Client: The target is the RNA polymerase sigma-70 region 2 domain-containing protein from Neobacillus.

Target sequence: MELDHSYVSNHVPQEFVQLVSYFYSDAKTIEEFWHMTQIAAYKYNSENETDQMQKIAIEAFKQLIRKLKSTKAVRNPIAYFYGVLQNKFMRRFYDELDGEYGVLPGSMANDSWIHSMFMAYYEDKL

Starting minibinder: SKLLEKDKKDLEKYKEEAKKLVEEIAEKYSHAKSPGDLTEKELKDLYKDFDELVKLILKIYPTALKIVQEEKKEKRREEKRNQ

The two are predicted to dock like this:
Amino acid sequence: MELDHSYVSNHVPQEFVQLVSYFYSDAKTIEEFWHMTQIAAYKYNSENETDQMQKIAIEAFKQLIRKLKSTKAVRNPIAYFYGVLQNKFMRRFYDELDGEYGVLPGSMANDSWIHSMFMAYYEDKL
Amino acid sequence: SKLLEKDKKDLEKYKEEAKKLVEEIAEKYSHAKSPGDLTEKELKDLYKDFDELVKLILKIYPTALKIVQEEKKEKRREEKRNQ
């Protein structure tokens, strides 16, 4: 017997519970989506940023739903959701590192066009 | 701790290599105000330099992540000893 969303642990953000429950009504599934969020956040040093975790989880879940509406080929919605989470947390972590380590060419001498070209090229390689 | 110091050394090495490459690219194409000022050969060489810079950046980011994760593990070990 699957328990409904009213039995979801209180550590799962209520806004996330409300959103996911429109599509998956059982508490175990909702808790699994949030658990995947915690795992991905921990991997990319974001586990203590509760507001960002919630925002990213909601965005990733909406992306999953858009994917499910556009195709019937998603075999494992949880795995797809986790992949989206990893990409979002990874990109956020790398953006923070750019501010800290300064390794991208922000000040190529006398040529802002080279910097712009490189950033476009680099985004394609991510 | 030994692995952490190695990763920090590697990170500094990659950062210095990337900085050198950025400086070389800026100097090498300092005559140009736009991509239209480059010959076809120069443009191809610029994209090769971009490839090398991407390779360095993709070493930097995972190494920095490893350092962050290693520091979290050491912090947890210290907290356990202090309990």

Consultant: All structures here are computer models, and the effects on binding are predicted from them, not measured.

Client: What happens with Phe50→Pro and Leu65→Tyr in the binder's second helix?

Consultant: Predicted affinity decreases sharply, and the starting design remains the baseline. Binder Phe50 lies against target Ile114, Met117, Phe118 and Tyr121, and Leu65 against target Tyr44 and Phe93. The candidate has no reliable placement on the target. Proline may both empty a hydrophobic site and disrupt the helix, though the tyrosine could contribute.

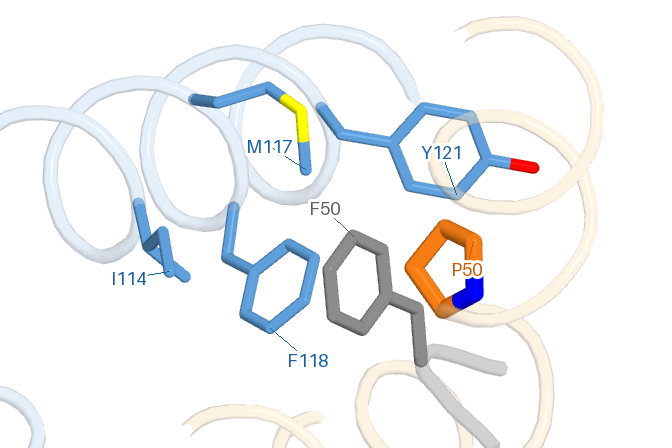
Phe50→Pro beside target Ile114, Met117, Phe118 and Tyr121, with the old side chain gray, the new orange and target residues blue. Here and below, any dashes link polar atoms that lie close in one sampled model; the text counts only contacts that most of the models share.

Client: And Ala32→Asn with Ser34→Tyr, in the binder's loop?

Consultant: The prediction is essentially level, so neither is kept. Residue 32 hydrogen-bonds to target Trp113 through its backbone, which asparagine can do as well as alanine. Residue 34 only grazes that tryptophan, before and after.

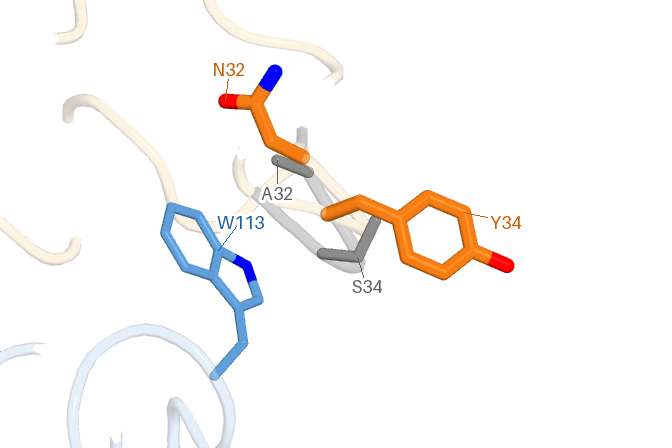
Ala32→Asn and Ser34→Tyr near target Trp113.

Client: What about Leu43→Val and Asp51→Leu in the second helix?

Consultant: Predicted affinity hardly moves, and the baseline stands. Binder residue 43 loses a faint contact with target Met117, while Leu51 gives up aspartate's hydrogen bond and packing with target Tyr121. That bond seems dispensable, although binder Leu46 now reaches Met117 and may compensate.

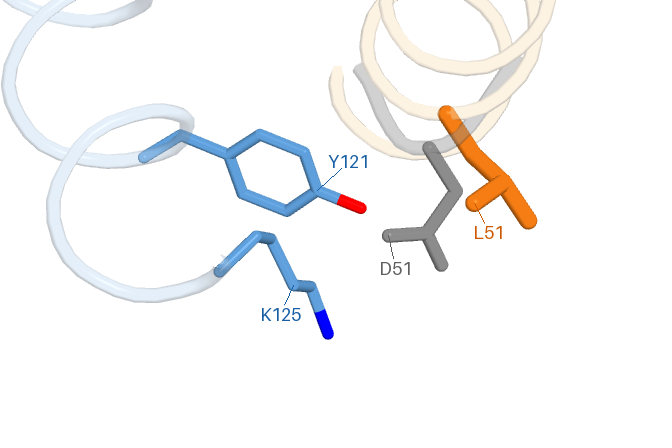
Asp51→Leu beside target Tyr121 and Lys125.

Client: Suppose we combine Lys15→Leu in the first helix with Leu58→Phe in the second?

Consultant: This candidate comes out ahead in the prediction and becomes the baseline. Binder Leu15 keeps lysine's contact with target Tyr101 and adds Val103. Where Leu58 only brushes target Leu126, phenylalanine rests against Tyr122, Lys125 and Leu126. Both plausibly bury more nonpolar surface, but their contributions can't be separated.

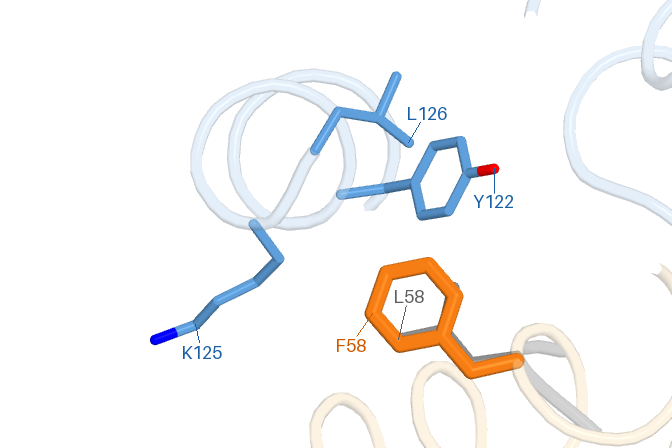
Leu58→Phe with target Tyr122, Lys125 and Leu126.

Client: How does Ile60→Pro fare?

Consultant: It falls far behind in the prediction. Binder Ile60 sits against target Leu104, whereas proline makes no lasting contact. Proline also lacks the backbone NH used in helical hydrogen bonds, so it probably distorts the second helix.

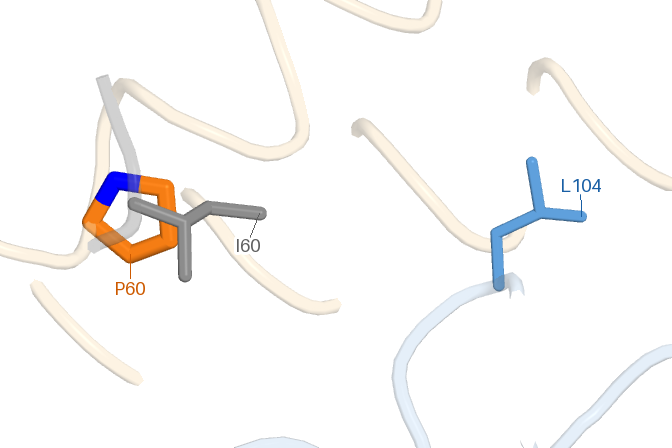
Ile60→Pro next to target Leu104.

Client: What does Leu65→Trp do?

Consultant: Predicted affinity decreases. Binder Leu65 touches target Tyr44 and Phe93; tryptophan keeps Tyr44 but trades Phe93 for Lys43. Binder Gln69 also loses its hydrogen bond to the backbone of target Tyr42. The large ring seems to fit this spot poorly.

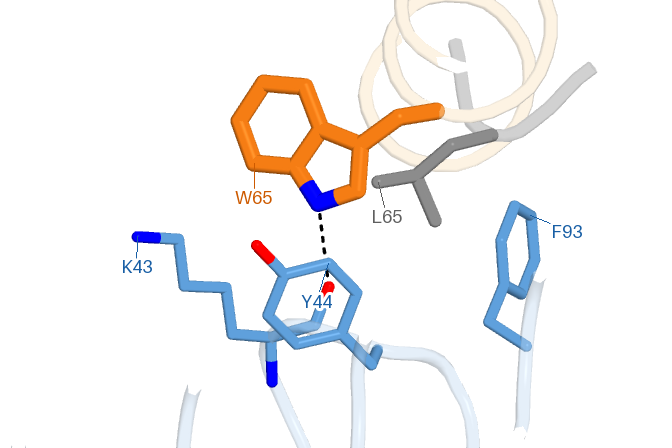
Leu65→Trp among target Lys43, Tyr44 and Phe93.

Client: And Leu65→Phe together with Gln69→Ala?

Consultant: There is a large decrease in predicted affinity. Like tryptophan, binder Phe65 contacts target Lys43 and Tyr44 and misses Phe93. Alanine cannot replace glutamine's hydrogen bonds to the backbone of target Tyr42 and Lys43. Either loss could matter.

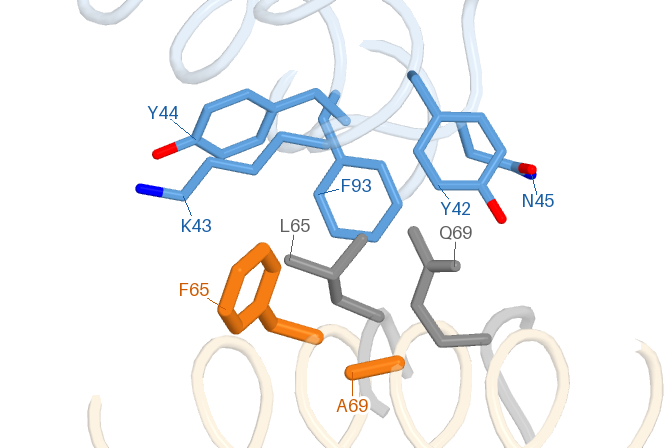
Leu65→Phe and Gln69→Ala with target Tyr42, Lys43, Tyr44, Asn45 and Phe93.

Client: Where do Phe50→Leu and Ile57→Gln land?

Consultant: Behind the baseline in the prediction. Binder Leu50 retains target Met117 and Phe118 but no longer reaches Ile114 or Tyr121. Ile57 nestles against target Pro105, Phe118 and Tyr122, while glutamine touches only Leu104. A smaller side chain and a more polar one probably leave this hydrophobic surface less well covered.

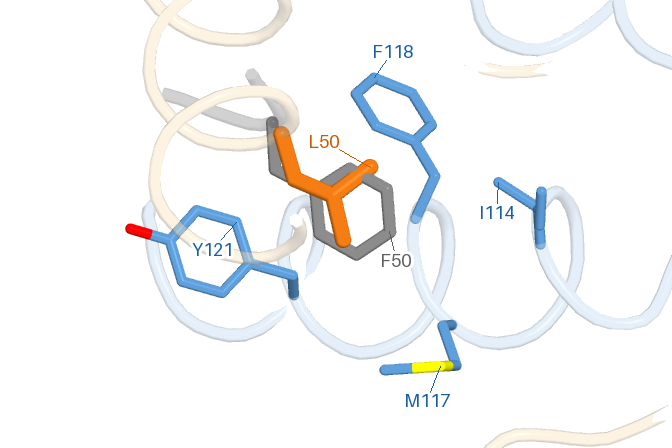
Phe50→Leu with target Ile114, Met117, Phe118 and Tyr121.

Client: What about Ala26→Met in the first helix?

Consultant: Predicted affinity is about unchanged, so alanine stays. Methionine reaches target Met108 and Ile114, where alanine has no stable contact. However, binder Ile57 loses target Pro105, and binder Arg76 loses its hydrogen bond to target Tyr42, perhaps cancelling the gain.

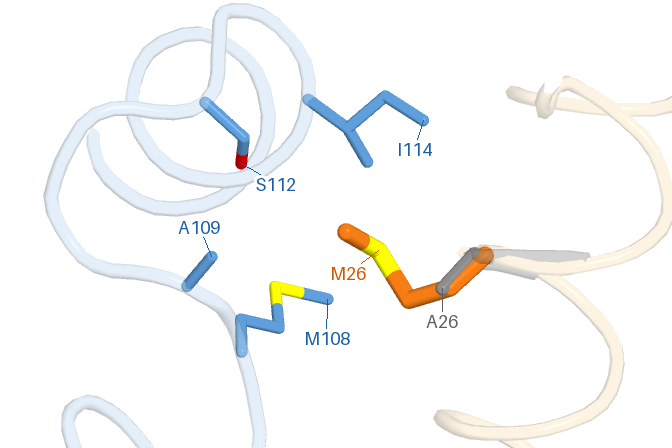
Ala26→Met near target Met108, Ala109, Ser112 and Ile114.

Client: How about Pro35→Leu in the loop, with Gln69→Leu?

Consultant: The candidate comes out far behind in the prediction, with no dependable binding position. In the baseline, binder Pro35 rests on target Trp113 and Met117, and may help shape the loop. Leucine at 69 cannot make glutamine's bonds to the target backbone. Both candidates lacking Gln69 do badly, but each carries another change.

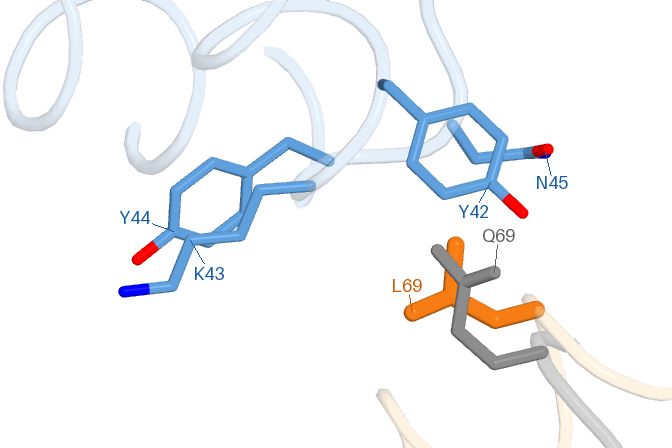
Gln69→Leu near target Tyr42, Lys43, Tyr44 and Asn45, with the candidate overlaid on the baseline's pose.

Client: What is the effect of Leu15→Met and Leu65→Met?

Consultant: Predicted affinity decreases, which the contacts at those positions don't explain. Binder Met15 still meets target Tyr101 and Val103, and Met65 still meets Tyr44 and Phe93. Elsewhere, binder Phe58 loses target Tyr122 and Leu126. Methionine's greater flexibility might make the fit less secure.

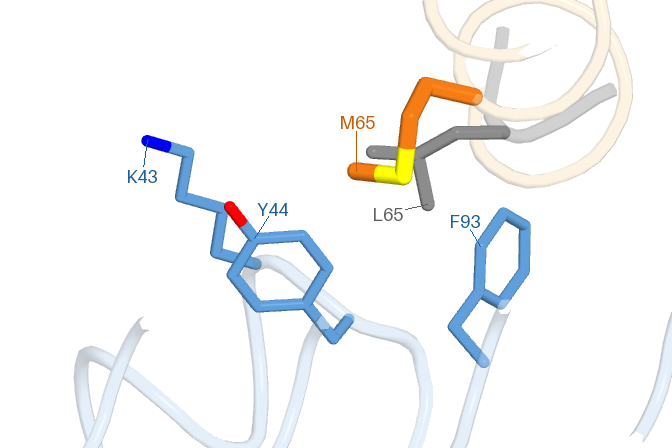
Leu65→Met with target Lys43, Tyr44 and Phe93.

Client: And Phe58→Ala with Tyr61→Pro?

Consultant: That pair comes out behind in the prediction. Binder Phe58's contacts with target Tyr122, Lys125 and Leu126 disappear, as do Tyr61's with target Tyr94, Leu97 and Leu104, and the binder shifts position. Removing both rings while putting proline in the helix is the likely cause.

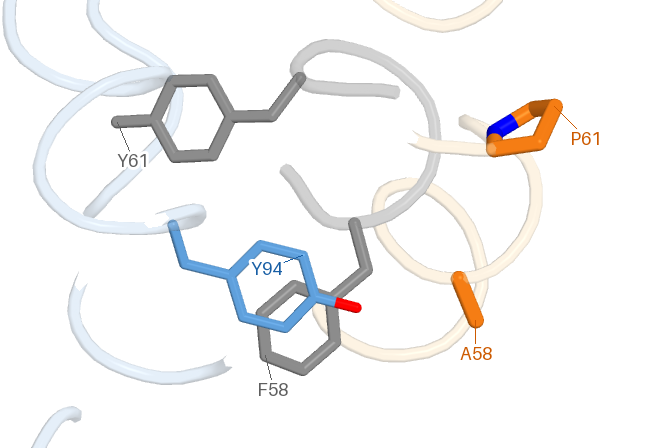
Tyr61→Pro and Phe58→Ala near target Tyr94, with the baseline binder overlaid on the candidate's pose.

Client: What do Ile25→Thr and Val54→Ile give?

Consultant: A near tie in the prediction, so the baseline holds. In the binder's first helix, Thr25 keeps only a trace of isoleucine's contact with target Ile114. Binder Ile54 meets target Phe118, Tyr121, Tyr122 and Lys125 just as valine does, suggesting that either branched hydrophobic residue fits.

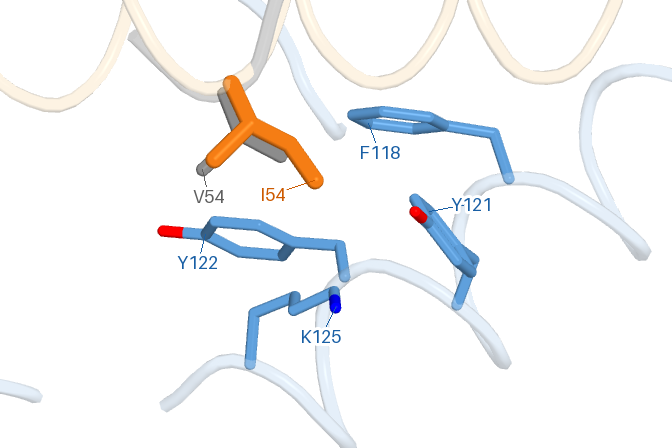
Val54→Ile among target Phe118, Tyr121, Tyr122 and Lys125.

Client: How do Ala18→Asn in the first helix and Leu46→Met in the second compare?

Consultant: Predicted affinity increases, and both enter the baseline. Binder Leu46 touches only target Trp113, while the longer methionine also reaches Ile114 and Met117. Asn18 skims target Val103, where alanine has no regular contact, and binder Ile57 and Ile60 now meet Val103 too. Methionine's wider coverage is a plausible reason, though it isn't isolated.

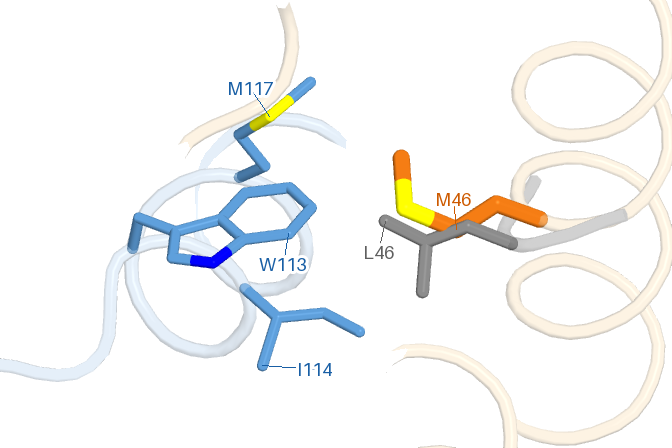
Leu46→Met with target Trp113, Ile114 and Met117.

Client: What happens with Tyr47→Phe and Tyr61→Ile?

Consultant: Predicted affinity decreases steeply. Binder Phe47 preserves the contacts with target Met117 and Tyr121. Ile61 keeps target Tyr94 but exchanges Leu97 and Val103 for Met90 and Phe93, and binder Ile57 and Ile60 lose Val103 as well. That rearrangement makes the missing ring at 61 the likelier cause.

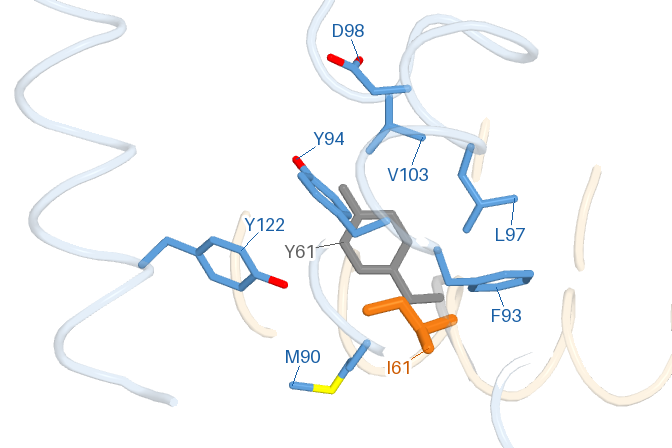
Tyr61→Ile with target Met90, Phe93, Tyr94, Leu97, Asp98, Val103 and Tyr122.

Client: And Pro62→Glu?

Consultant: It comes out ahead in the prediction and joins the baseline. Direct contacts explain little: binder Pro62 only grazes target Tyr94, and glutamate has no consistent partner. Replacing proline probably makes the second helix more regular, and farther along it, binder Lys72 gains packing against target Tyr42.

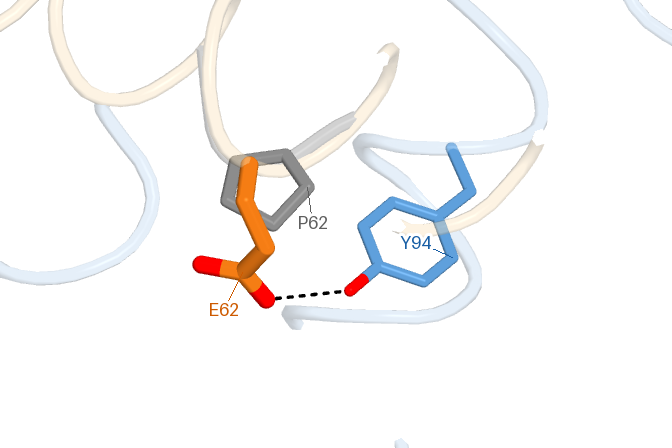
Pro62→Glu near target Tyr94.

Client: What does Asn18→Ser do?

Consultant: It leaves predicted affinity about level, and asparagine stays. In the current baseline, binder Asn18 hydrogen-bonds to the backbone of target Val103, a bond the shorter serine doesn't make. It appears nonessential, although binder Tyr61 gains a hydrogen bond to target Asp98 that may offset the loss.

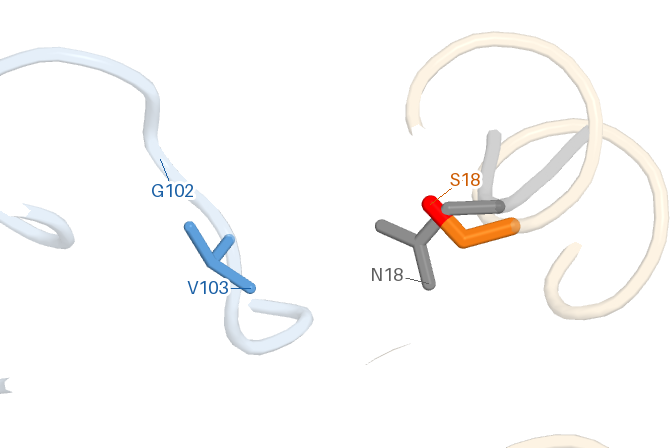
Asn18→Ser beside target Gly102 and Val103.

Client: How about Phe50→Tyr with Tyr61→Phe?

Consultant: The prediction is much the same, so neither is adopted. Binder Tyr50 keeps phenylalanine's packing and adds hydrogen bonds to the backbone of target Ile114 and Phe118. Phe61 still meets target Tyr94, Leu97 and Val103. At both positions, the ring seems to matter more than the hydroxyl.

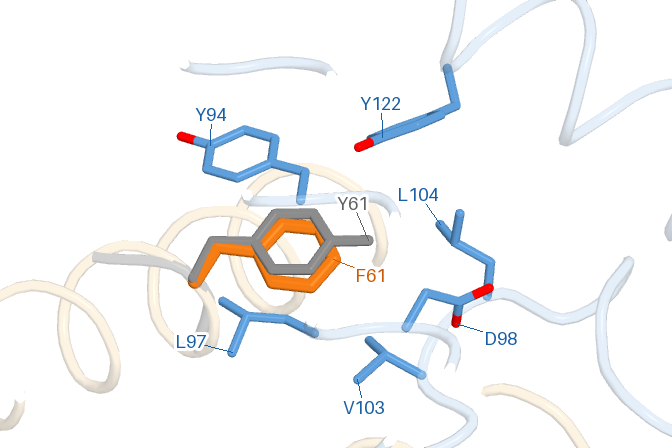
Tyr61→Phe with target Tyr94, Leu97, Asp98, Val103, Leu104 and Tyr122.

Client: Which design is best overall?

Consultant: The one carrying Lys15→Leu, Ala18→Asn, Leu46→Met, Leu58→Phe and Pro62→Glu. It comes out far ahead of the starting design in the prediction, with a confidently modelled interface.

Final sequence: SKLLEKDKKDLEKYLEENKKLVEEIAEKYSHAKSPGDLTEKELKDMYKDFDELVKLIFKIYETALKIVQEEKKEKRREEKRNQ

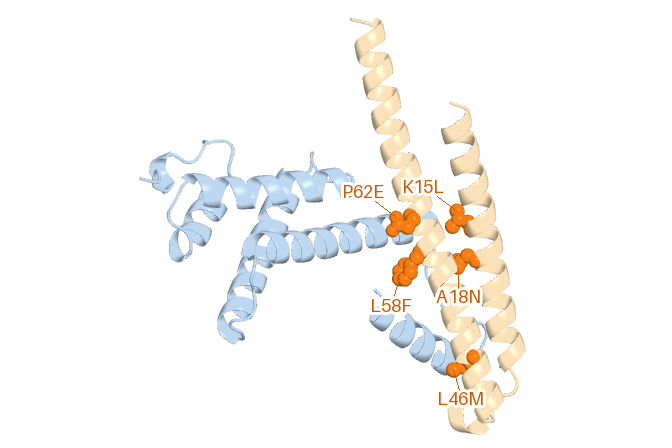
The final complex, with the target pale blue, the binder pale orange and side chains that differ from the start as orange spheres.

Client: What does this target want from a binder?

Consultant: The predictions favor a long, unbroken helix with a hydrophobic face. They favor an aromatic ring at binder position 50 against target Ile114, Met117, Phe118 and Tyr121, another at 58 against Tyr122, Lys125 and Leu126, and another at 61 against Tyr94, Leu97 and Val103. Branched hydrophobic residues suit binder positions 54, 57 and 60, and leucine suits 65, between target Tyr44 and Phe93.

At one end, the best model covers target Trp113 and Met117 with binder Pro35 and Met46. At the other, binder Gln69 hydrogen-bonds to the backbone of target Tyr42 and Lys43, and binder Lys72 forms a salt bridge with target Glu47. From the first helix, binder Leu15 covers target Tyr101. Much of the support for individual positions comes from paired changes, so it is tentative.

The predictions argue against proline within the second helix, bulky rings at 65, a polar residue at 57, and losing the rings at 50 and 61 or the glutamine at 69. Side-chain hydrogen bonds from 18 and 51 appear optional, and added contacts do not always increase predicted affinity.